# Fitting an antibody to an archaeal DUF59 protein

The starting design is an antibody Fv that sits across a histidine-bearing loop and the neighbouring helices of its target, a DUF59 domain-containing protein from Archaea. VH covers the helices, VL faces loops, and the two chains meet over the histidine-bearing one. Every structure and binding effect here comes from computation, and none has been measured.

Target sequence: MSTRSYAKLQRQVAEVFANWQDPHGRGSLNENGDLKGIEISESGQIRMAINPAHPHCPCCLIDFRDLRTTLLKNKRINSVEINIIGIPANNRWANAINE

Starting design: VH: QVQLVQSGAEVKKPGASVKVSCKASGYTFEYYAIHWVRQAPGQGLEWMGTILFLIGATNYAQKFQGRVSMTRDTSTSTVYMELSSLRYEDTAVYYCARLDPYRDPTTGRLYNAGLDYWGQGTLVTVSS VL: QSVLTQPASVSGSPGQSITISCTGTSSDVGSYNDVSWYQQHPGKAPKLMIYEVSERPSGVSSRFSGSKSGNTASLTISGLQAEDEADYYCFSDIRKSGAVFGGGTKLTVL

Here is the predicted structure of the unmutated complex.
Amino acid sequence: MSTRSYAKLQRQVAEVFANWQDPHGRGSLNENGDLKGIEISESGQIRMAINPAHPHCPCCLIDFRDLRTTLLKNKRINSVEINIIGIPANNRWANAINE
Amino acid sequence: QVQLVQSGAEVKKPGASVKVSCKASGYTFEYYAIHWVRQAPGQGLEWMGTILFLIGATNYAQKFQGRVSMTRDTSTSTVYMELSSLRYEDTAVYYCARLDPYRDPTTGRLYNAGLDYWGQGTLVTVSS
Amino acid sequence: QSVLTQPASVSGSPGQSITISCTGTSSDVGSYNDVSWYQQHPGKAPKLMIYEVSERPSGVSSRFSGSKSGNTASLTISGLQAEDEADYYCFSDIRKSGAVFGGGTKLTVL
């Protein structure tokens, strides 16, 4: 995509994260420390690394699936992969989220 | 109606194992956790651990680490708790309880709705 | 291991209000809203009374309310009635360590 479209995509993604409230009342995704890394390609591919604070709570599993679904509503985004790190069964989490 | 139905009472000897079942019915939502909680006679509630039903991920209280195993059978909507190397102090009523996420229909906000449905309890007696 | 501290007992007369405290730490009750309260009558399974600090499930009387200040959650029962006589437990999510119940509080209605 163009440089201008790419800059707009980056701002749109940042706005989603700034407004994405944690189910456990720990603030937005920008504030709570769960998001450990993000890469946004010029081809509209997003790769993220998330360390969930509550690996025993099904709320967080739903929340990350909802995040992925919300990002994919943007026509400039072609794929979203959320990698789960730092918890037991992280591959089971990632598989359920990225389905 | 949501129900959690547990297996019947058991009498075990010290050193044996017990496996308690908890069958869920009356709902189709797969994003729930089953918590296991026990209560010794005259004592308070003691959290043992949890299993996420959809993915089978478990988290155990440190006290039970190495002695407890929680599993599920998705085809029968049943969760199992197995406690090994039983001691006299393991005599208790064992409960399963559901933690189901709640989405507020007005705000769309997702909540941890607490342990809203409980099984009837399973008495496990450890005696010689 | 984390501990939630509750008074062993509280008492009140019919029509009064009482409050049961549940004190945790800045790492659990102080930082998170995953606090719930359970009522247990003798010989019965616990019943959820309050979740998310202050939310009341359908079918629970508005006489029951919850709040939190600092590291302490509170259950308040107004208009005390004889059937409120029971044991009360708080429950908190303690992050990656899992969860814990408070020691329980016996409520006696005089």

Numbering runs sequentially along each chain. Binder residues carry VH or VL, and unprefixed residues are the target's. VH lies against P58, L61, I62 and W93, with polar links to R65, D66 and R92. VL reaches H24, R26 and the loop from N51 to H56. Each variant is built on and compared with the parent sequence, the best design so far.

## The light-chain loop and the helical face

What happens with R to I at position 95 and K to R at position 96, both in VL? VL R95 rests on H54 and hydrogen-bonds to H56 through its backbone, while VL K96 bonds to N51 and touches A53 and P55.

Predicted affinity is higher, and this becomes the parent sequence. VL I95 only grazes the target. VL R96 bonds to the backbones of N51 and A53 and forms a salt bridge with target D34, though it approaches the positive R26 and K36. Those bonds may explain the gain, but neither replacement is tested alone.

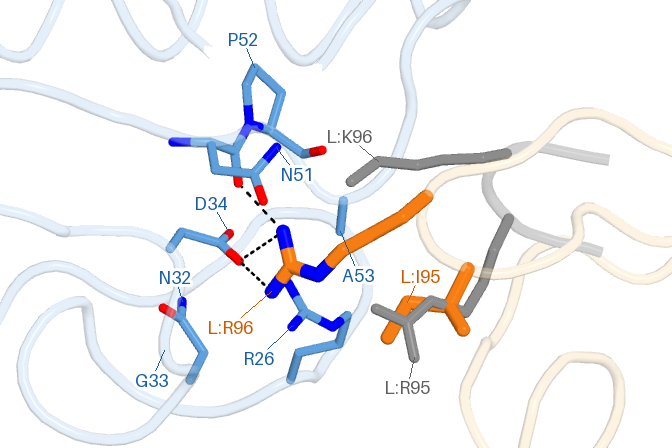
VL R to I at position 95 and K to R at position 96 near R26, D34, N51 and A53, with old side chains gray, new ones orange and target residues blue. These views use one predicted model apiece and draw its polar contacts as dashes; only those that persist from model to model count as bonds in the text.

VH P101 lies against P58, C59 and I62. What does P to R at position 101 do?

It is expected to reduce affinity. The arginine keeps only I62, although VH R109 picks up P23. A compact ring probably fits this nonpolar patch better than a long, charged chain.

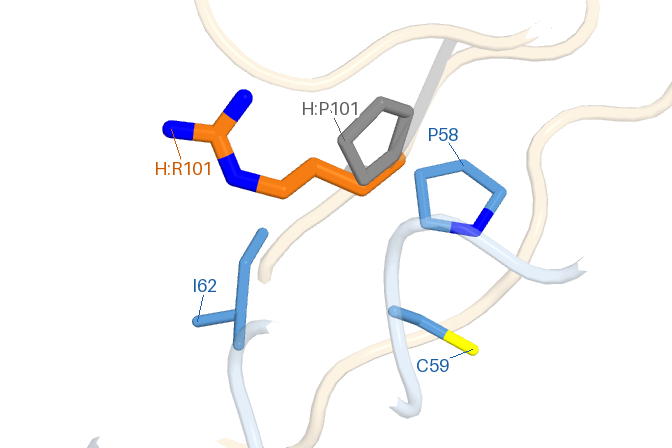
VH P to R at position 101, beside P58, C59 and I62.

How about VH I to P at position 55, with VL N to D at position 33 and I to E at position 95? VH I55 touches L61, R92, W93 and A96; the two VL residues hardly reach the target.

Predicted affinity falls. Proline retains the backbone bond to R92 but gives up L61 and W93, and neither acid finds a firm partner. Lost hydrophobic contact is a plausible cause.

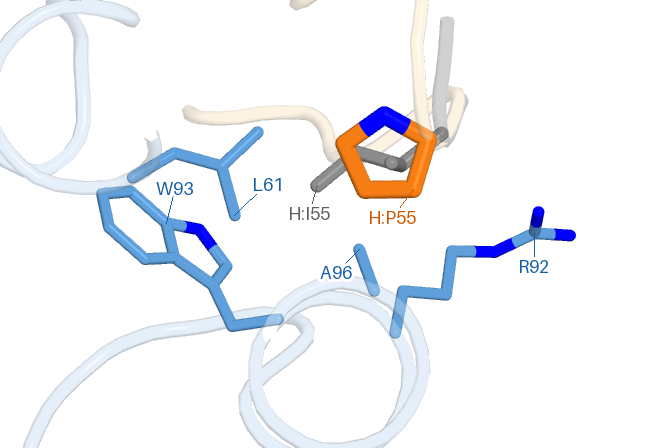
VH I to P at position 55, among L61, R92, W93 and A96.

VH T50 touches H56, and VL N33 brushes H24 and G25. What follows from VH T to Y at position 50 plus VL N to Q at position 33?

Predicted affinity is lower. The tyrosine keeps H56 and adds a hydrogen bond to the backbone of P55, while the glutamine has no lasting contact. VH N59 loses P55 and VH L110 loses D63, but other contacts appear, leaving no clear explanation.

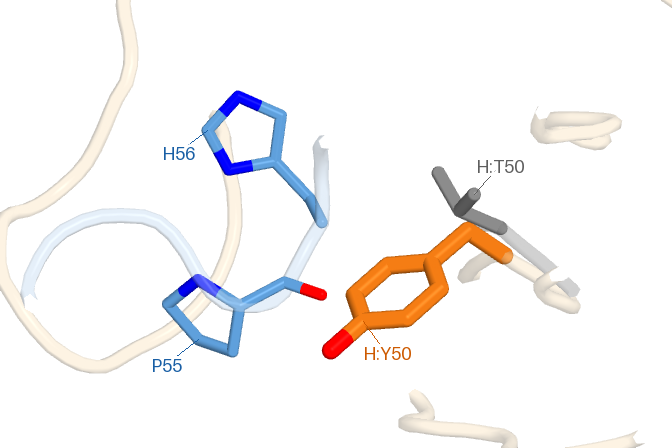
VH T to Y at position 50, next to P55 and H56.

What if VH takes Y to F at position 31 and L to R at position 110, and VL takes R to S at position 96? VH Y31 hydrogen-bonds to R65, VH L110 touches C59, I62 and D63, and VL R96 holds target D34, N51 and A53.

This is expected to reduce affinity greatly. Phenylalanine keeps its packing but lacks the hydroxyl for R65, and serine makes no stable contact. VH R110 leaves C59 and gains a salt bridge with D66, which apparently cannot cover the combined losses.

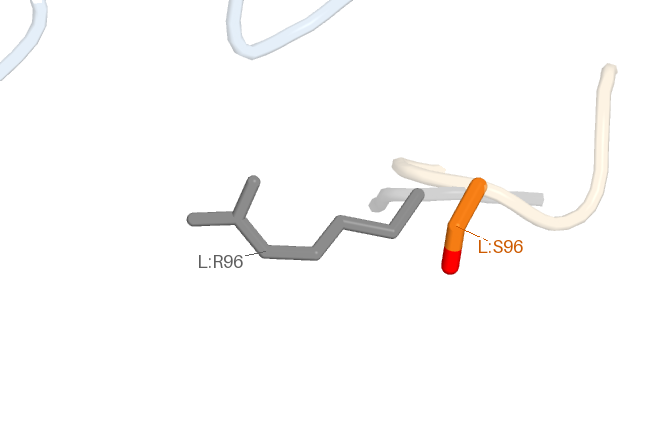
VL R to S at position 96, with the old binder laid onto the new pose and no target residue close enough to draw.

## Around H56 and P58

What comes of VH N to M at position 59 and N to Y at position 112, with VL S to E at position 31? VH N59 sits against P55 and H56, whereas the other two only skim the surface near H24.

Predicted affinity drops. Methionine keeps the same partners, tyrosine settles against H24 and C57, and glutamate stays peripheral. The contacts do not account for the decline.

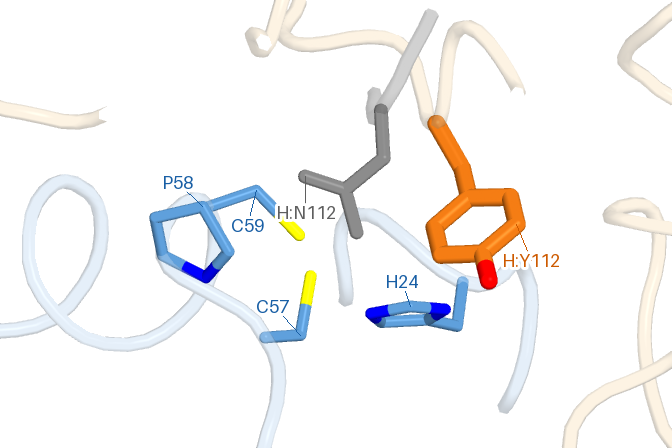
VH N to Y at position 112, with H24, C57, P58 and C59.

VH L52 nestles among H56, P58 and W93. How does L to P at position 52 fare?

Predicted affinity is far lower, and the binder can no longer be placed reliably. Proline likely removes central hydrophobic contact, and its constrained backbone may also distort the loop.

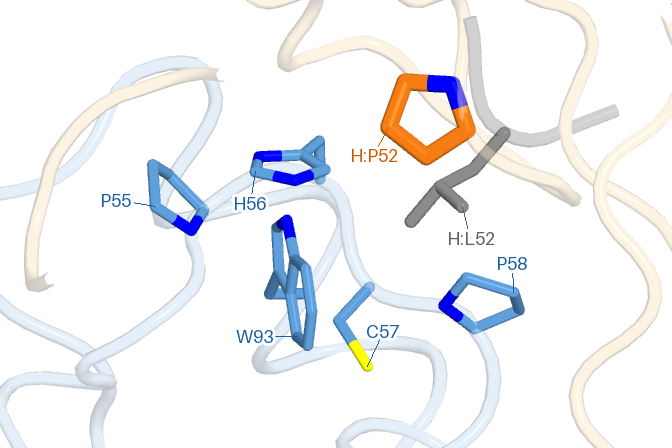
VH L to P at position 52, laid onto the earlier design's pose near H56, P58 and W93.

And I to T at position 94 of VL, where the isoleucine just brushes A53?

Here predicted affinity falls steeply. Threonine grazes H54 and H56, and the contacts offer little explanation. The isoleucine may support the shape of its own loop, a job that needs no direct contact with the target.

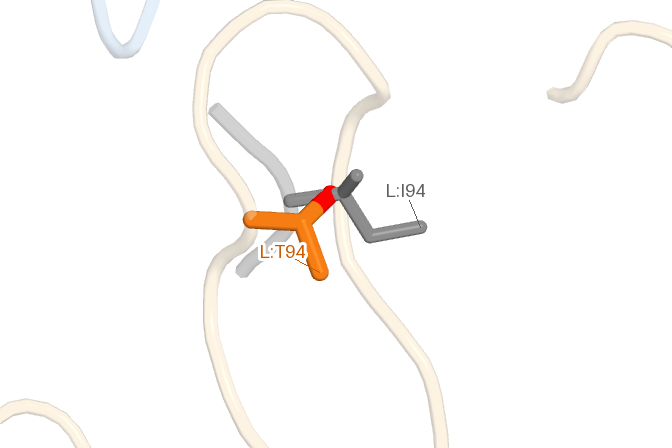
VL I to T at position 94, with no target residue near enough to show.

What about VH I to Y at position 55 and N to I at position 112, together with VL G to N at position 98? VH I55 covers L61, R92, W93 and A96, VH N112 lies loosely by C57, and VL G98 skims H56.

The combination is expected to reduce affinity sharply, and no dependable pose emerges. Crowding by larger side chains is possible, but no single replacement can be blamed.

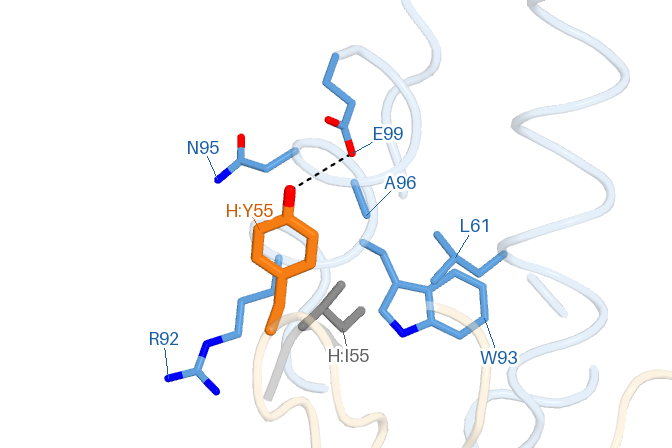
VH I to Y at position 55, near L61, R92, W93 and A96.

## Along the loop from N51 to H56

VH Y31 contacts L61, I62 and R65, VH N112 makes only glancing contact, and VL R96 engages target D34, N51 and A53. What do VH Y to P at position 31, VH N to H at position 112 and VL R to Y at position 96 bring?

They lower predicted affinity. VH P31 keeps only I62, while VH H112 meets H24 and C57. VL Y96 lies along N51 to A53 without the salt bridge or the bond to N51. The lost polar links and reduced helix coverage may outweigh the new packing.

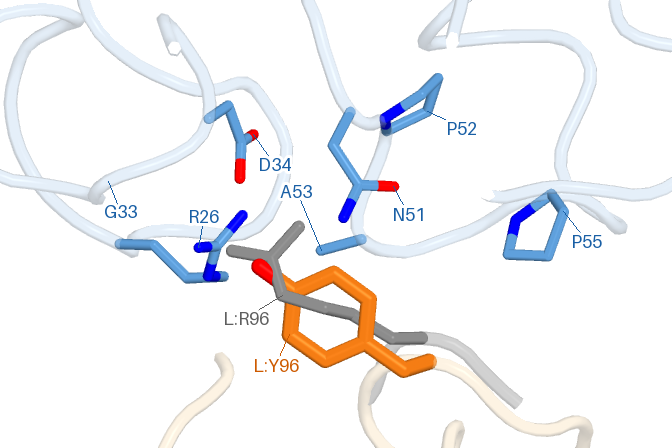
VL R to Y at position 96, beside target D34, N51, P52 and A53.

How do two conservative replacements behave, VH L to I at position 99 and VL R to K at position 96? The leucine touches P58, and the arginine pairs with target D34 while holding N51 and A53.

Predicted affinity is lower. Isoleucine still touches P58, and lysine bonds to N51, P52 and A53 but misses target D34. Either the missing salt bridge or the altered branching beside P58 could be responsible.

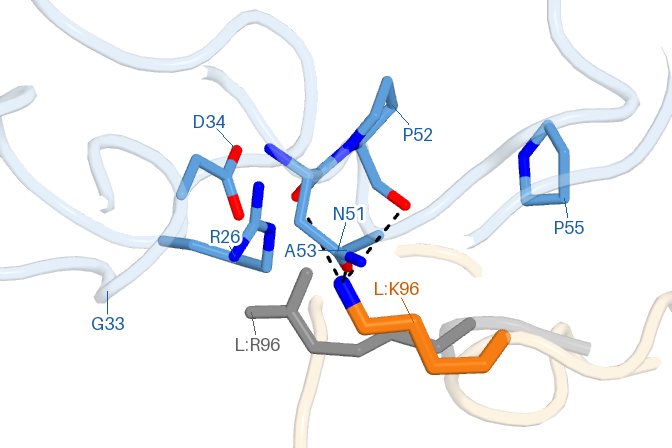
VL R to K at position 96, with target D34, N51, P52 and A53.

VL I95 scarcely reaches R26 and A53. What if its side chain goes altogether, with I to G at position 95?

This is expected to enhance affinity, and it gives the new parent sequence. The backbones of VL G95 and VL G98 now bond to H56. VL R96 gains a bond to N51 and leaves both target D34 and the repelling R26 and K36. Glycine's flexibility probably lets the loop settle more comfortably.

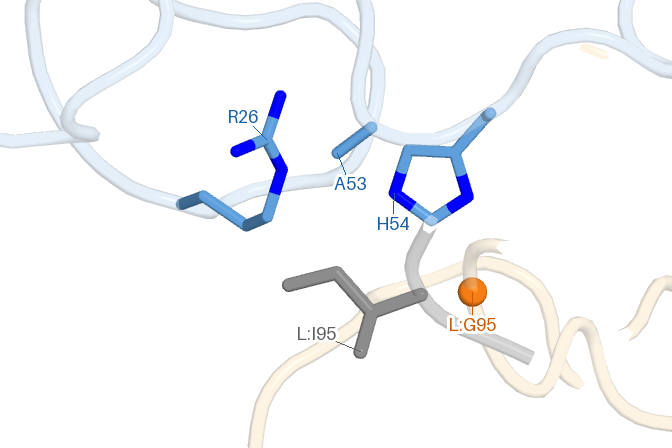
VL I to G at position 95, near R26, A53 and H54.

## The I62 patch and the histidines

What results from VH L to F at position 110, with VL D to L at position 93 and G to L at position 98? VH L110 touches P23, C59, I62 and D63. VL D93 hydrogen-bonds to H54 and H56, and the backbone of VL G98 bonds to H56.

Predicted affinity is much lower. Phenylalanine retains only I62, those histidine bonds vanish along with that of VL G95, and VH R103 loses its salt bridge to D66. Depriving the histidines of polar partners probably contributes.

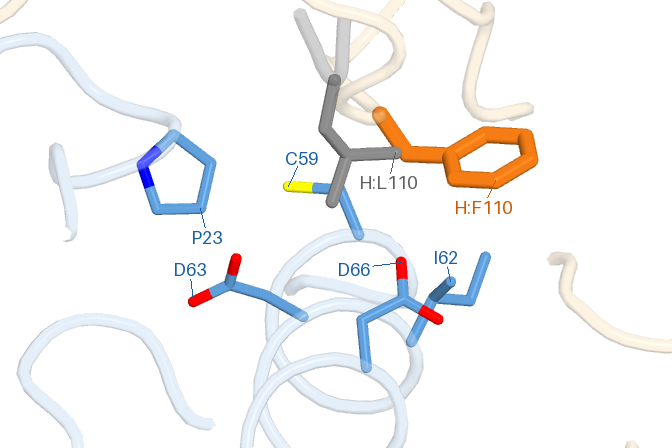
VH L to F at position 110, among P23, C59, I62, D63 and D66.

Suppose VL D93 stays, and the replacements are VH L to T at position 110 and VL G to L at position 98. What happens when those same contacts, around I62 and at H56, are at stake?

Again predicted affinity drops a long way. Threonine keeps C59 and I62, but the backbone bonds to H56 from VL positions 95 and 98 are gone. Suspicion falls on VL L98, shared by both variants, although each also alters VH position 110.

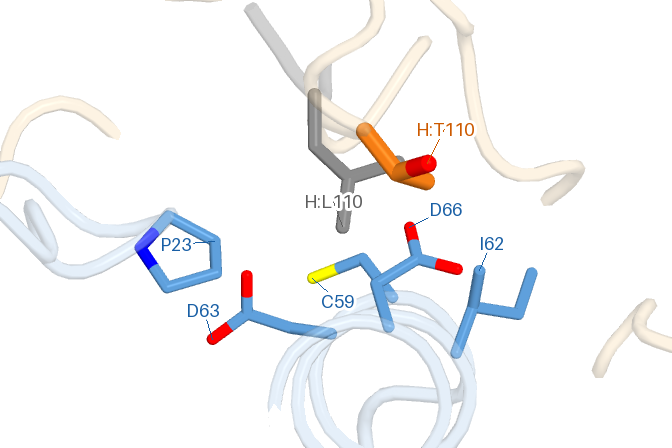
VH L to T at position 110, with P23, C59, I62, D63 and D66.

What of VH G to D at position 56 and L to I at position 110, plus VL R to K at position 96? The glycine grazes R92, the leucine covers the I62 patch, and the arginine bonds to N51, P52 and A53.

Predicted affinity rises, and all three enter the parent sequence. VH D56 bonds to R92 through its backbone, and VH R72 no longer sits close to that like charge. VH I110 holds C59 and I62. VL K96 keeps N51 and A53 and reaches P55, G86 and I87, though VL G95 loses its H56 bond. Better charge balance and broader loop contact may both help, but the credit cannot be divided.

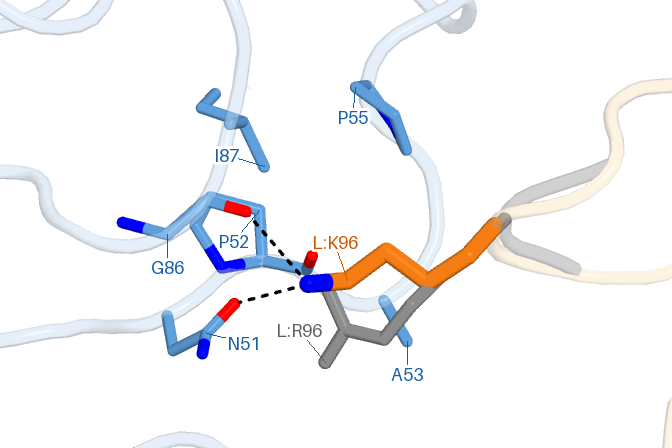
VL R to K at position 96, among N51, A53, P55, G86 and I87.

## The centre and the rim

VH L52 touches H56, P58 and W93, VH L54 brushes L61, and VH R103 pairs with D66. How does the design respond to L to W at position 52, L to E at position 54 and R to S at position 103?

These are expected to reduce affinity severely, and the binder's placement becomes uncertain. Tryptophan may be too large for the central site, and serine cannot form the salt bridge, but both explanations are tentative.

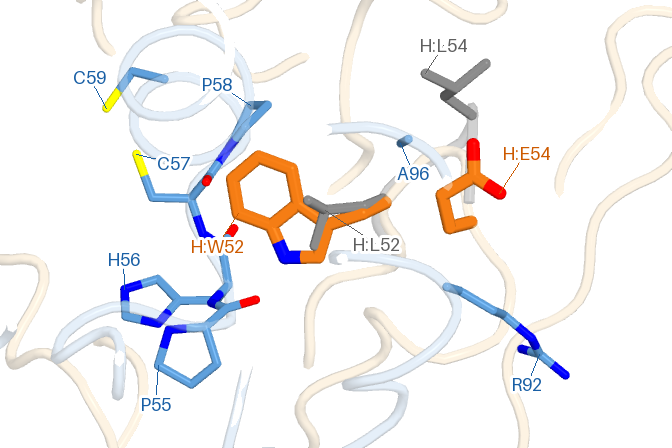
VH L to W at position 52 and L to E at position 54, laid onto the earlier design's pose near H56, P58 and R92.

What do F to Y at position 53, Y to K at position 102 and Y to R at position 111 do in VH? Of the old residues, only VH Y111 has a steady partner, P23.

Predicted affinity is higher, and the variant becomes the parent sequence. VH Y53 and VH K102 make no lasting contact, VH R111 skims P23 and C59, and VH L52 adds C57. Direct contacts explain little, so loop shape or longer-range electrostatics may be involved.

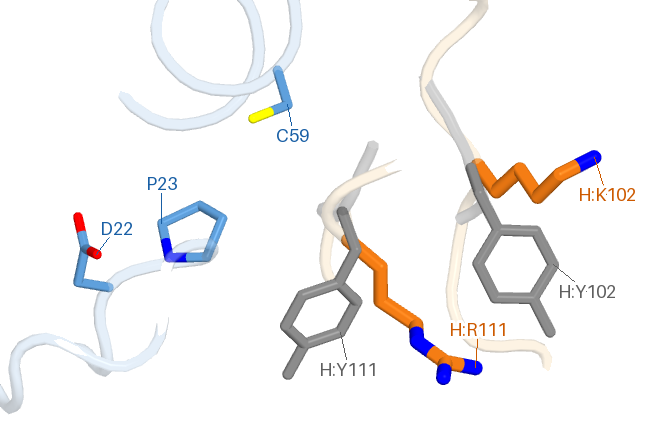
VH Y to R at position 111 and Y to K at position 102, with D22, P23 and C59.

VL G98 bonds to H56 through its backbone. What does G to R at position 98 do on its own?

It lowers predicted affinity. Arginine loses that bond, and VL K96 loses hydrogen bonds to N51 and G86 and its packing against A53. A side chain here probably displaces the loop, consistent with the asparagine and leucine variants.

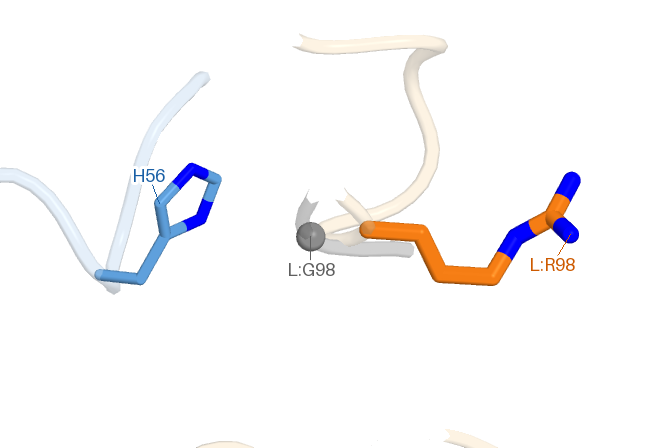
VL G to R at position 98, beside H56.

## What this target wants

The best design overall has far higher predicted affinity than the start, and its interface is modelled with confidence. It carries VH Y53, D56, K102, I110 and R111, together with VL G95; VL position 96 has returned to lysine.

Final design: VH: QVQLVQSGAEVKKPGASVKVSCKASGYTFEYYAIHWVRQAPGQGLEWMGTILYLIDATNYAQKFQGRVSMTRDTSTSTVYMELSSLRYEDTAVYYCARLDPKRDPTTGRIRNAGLDYWGQGTLVTVSS VL: QSVLTQPASVSGSPGQSITISCTGTSSDVGSYNDVSWYQQHPGKAPKLMIYEVSERPSGVSSRFSGSKSGNTASLTISGLQAEDEADYYCFSDIGKSGAVFGGGTKLTVL

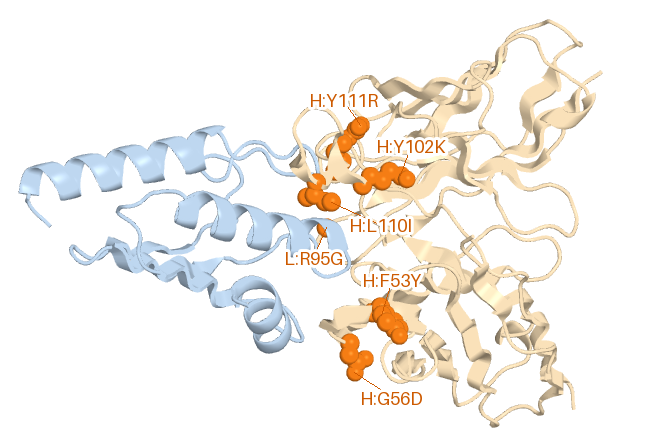
The whole final complex, with the target pale blue, the binder pale orange and side chains that differ from the start as orange spheres.

On the helical face, the predictions favor compact nonpolar side chains: VH L52 and VH I55 around W93, VH L99 and VH P101 on P58, and isoleucine or leucine at VH position 110 against C59 and I62. Polar partners surround them, with VH Y31 bonding to R65, VH R103 to D66, VH R109 to D63 and the backbone of VH D56 to R92.

Along the histidine loop, they favor hydrogen bonds and room for the backbone. That means VL D93 for H54 and H56, glycine at VL positions 95 and 98, and a long, positive side chain at VL position 96, where lysine and arginine are never compared in isolation. VL I94 is favored despite its scant contact.

The clearest things to avoid, each tested alone, are proline at VH position 52, arginine at VH position 101, threonine at VL position 94 and arginine at VL position 98. Combined variants also caution against replacing VH Y31, VH I55 or VH N112, even when the new residue adds contacts.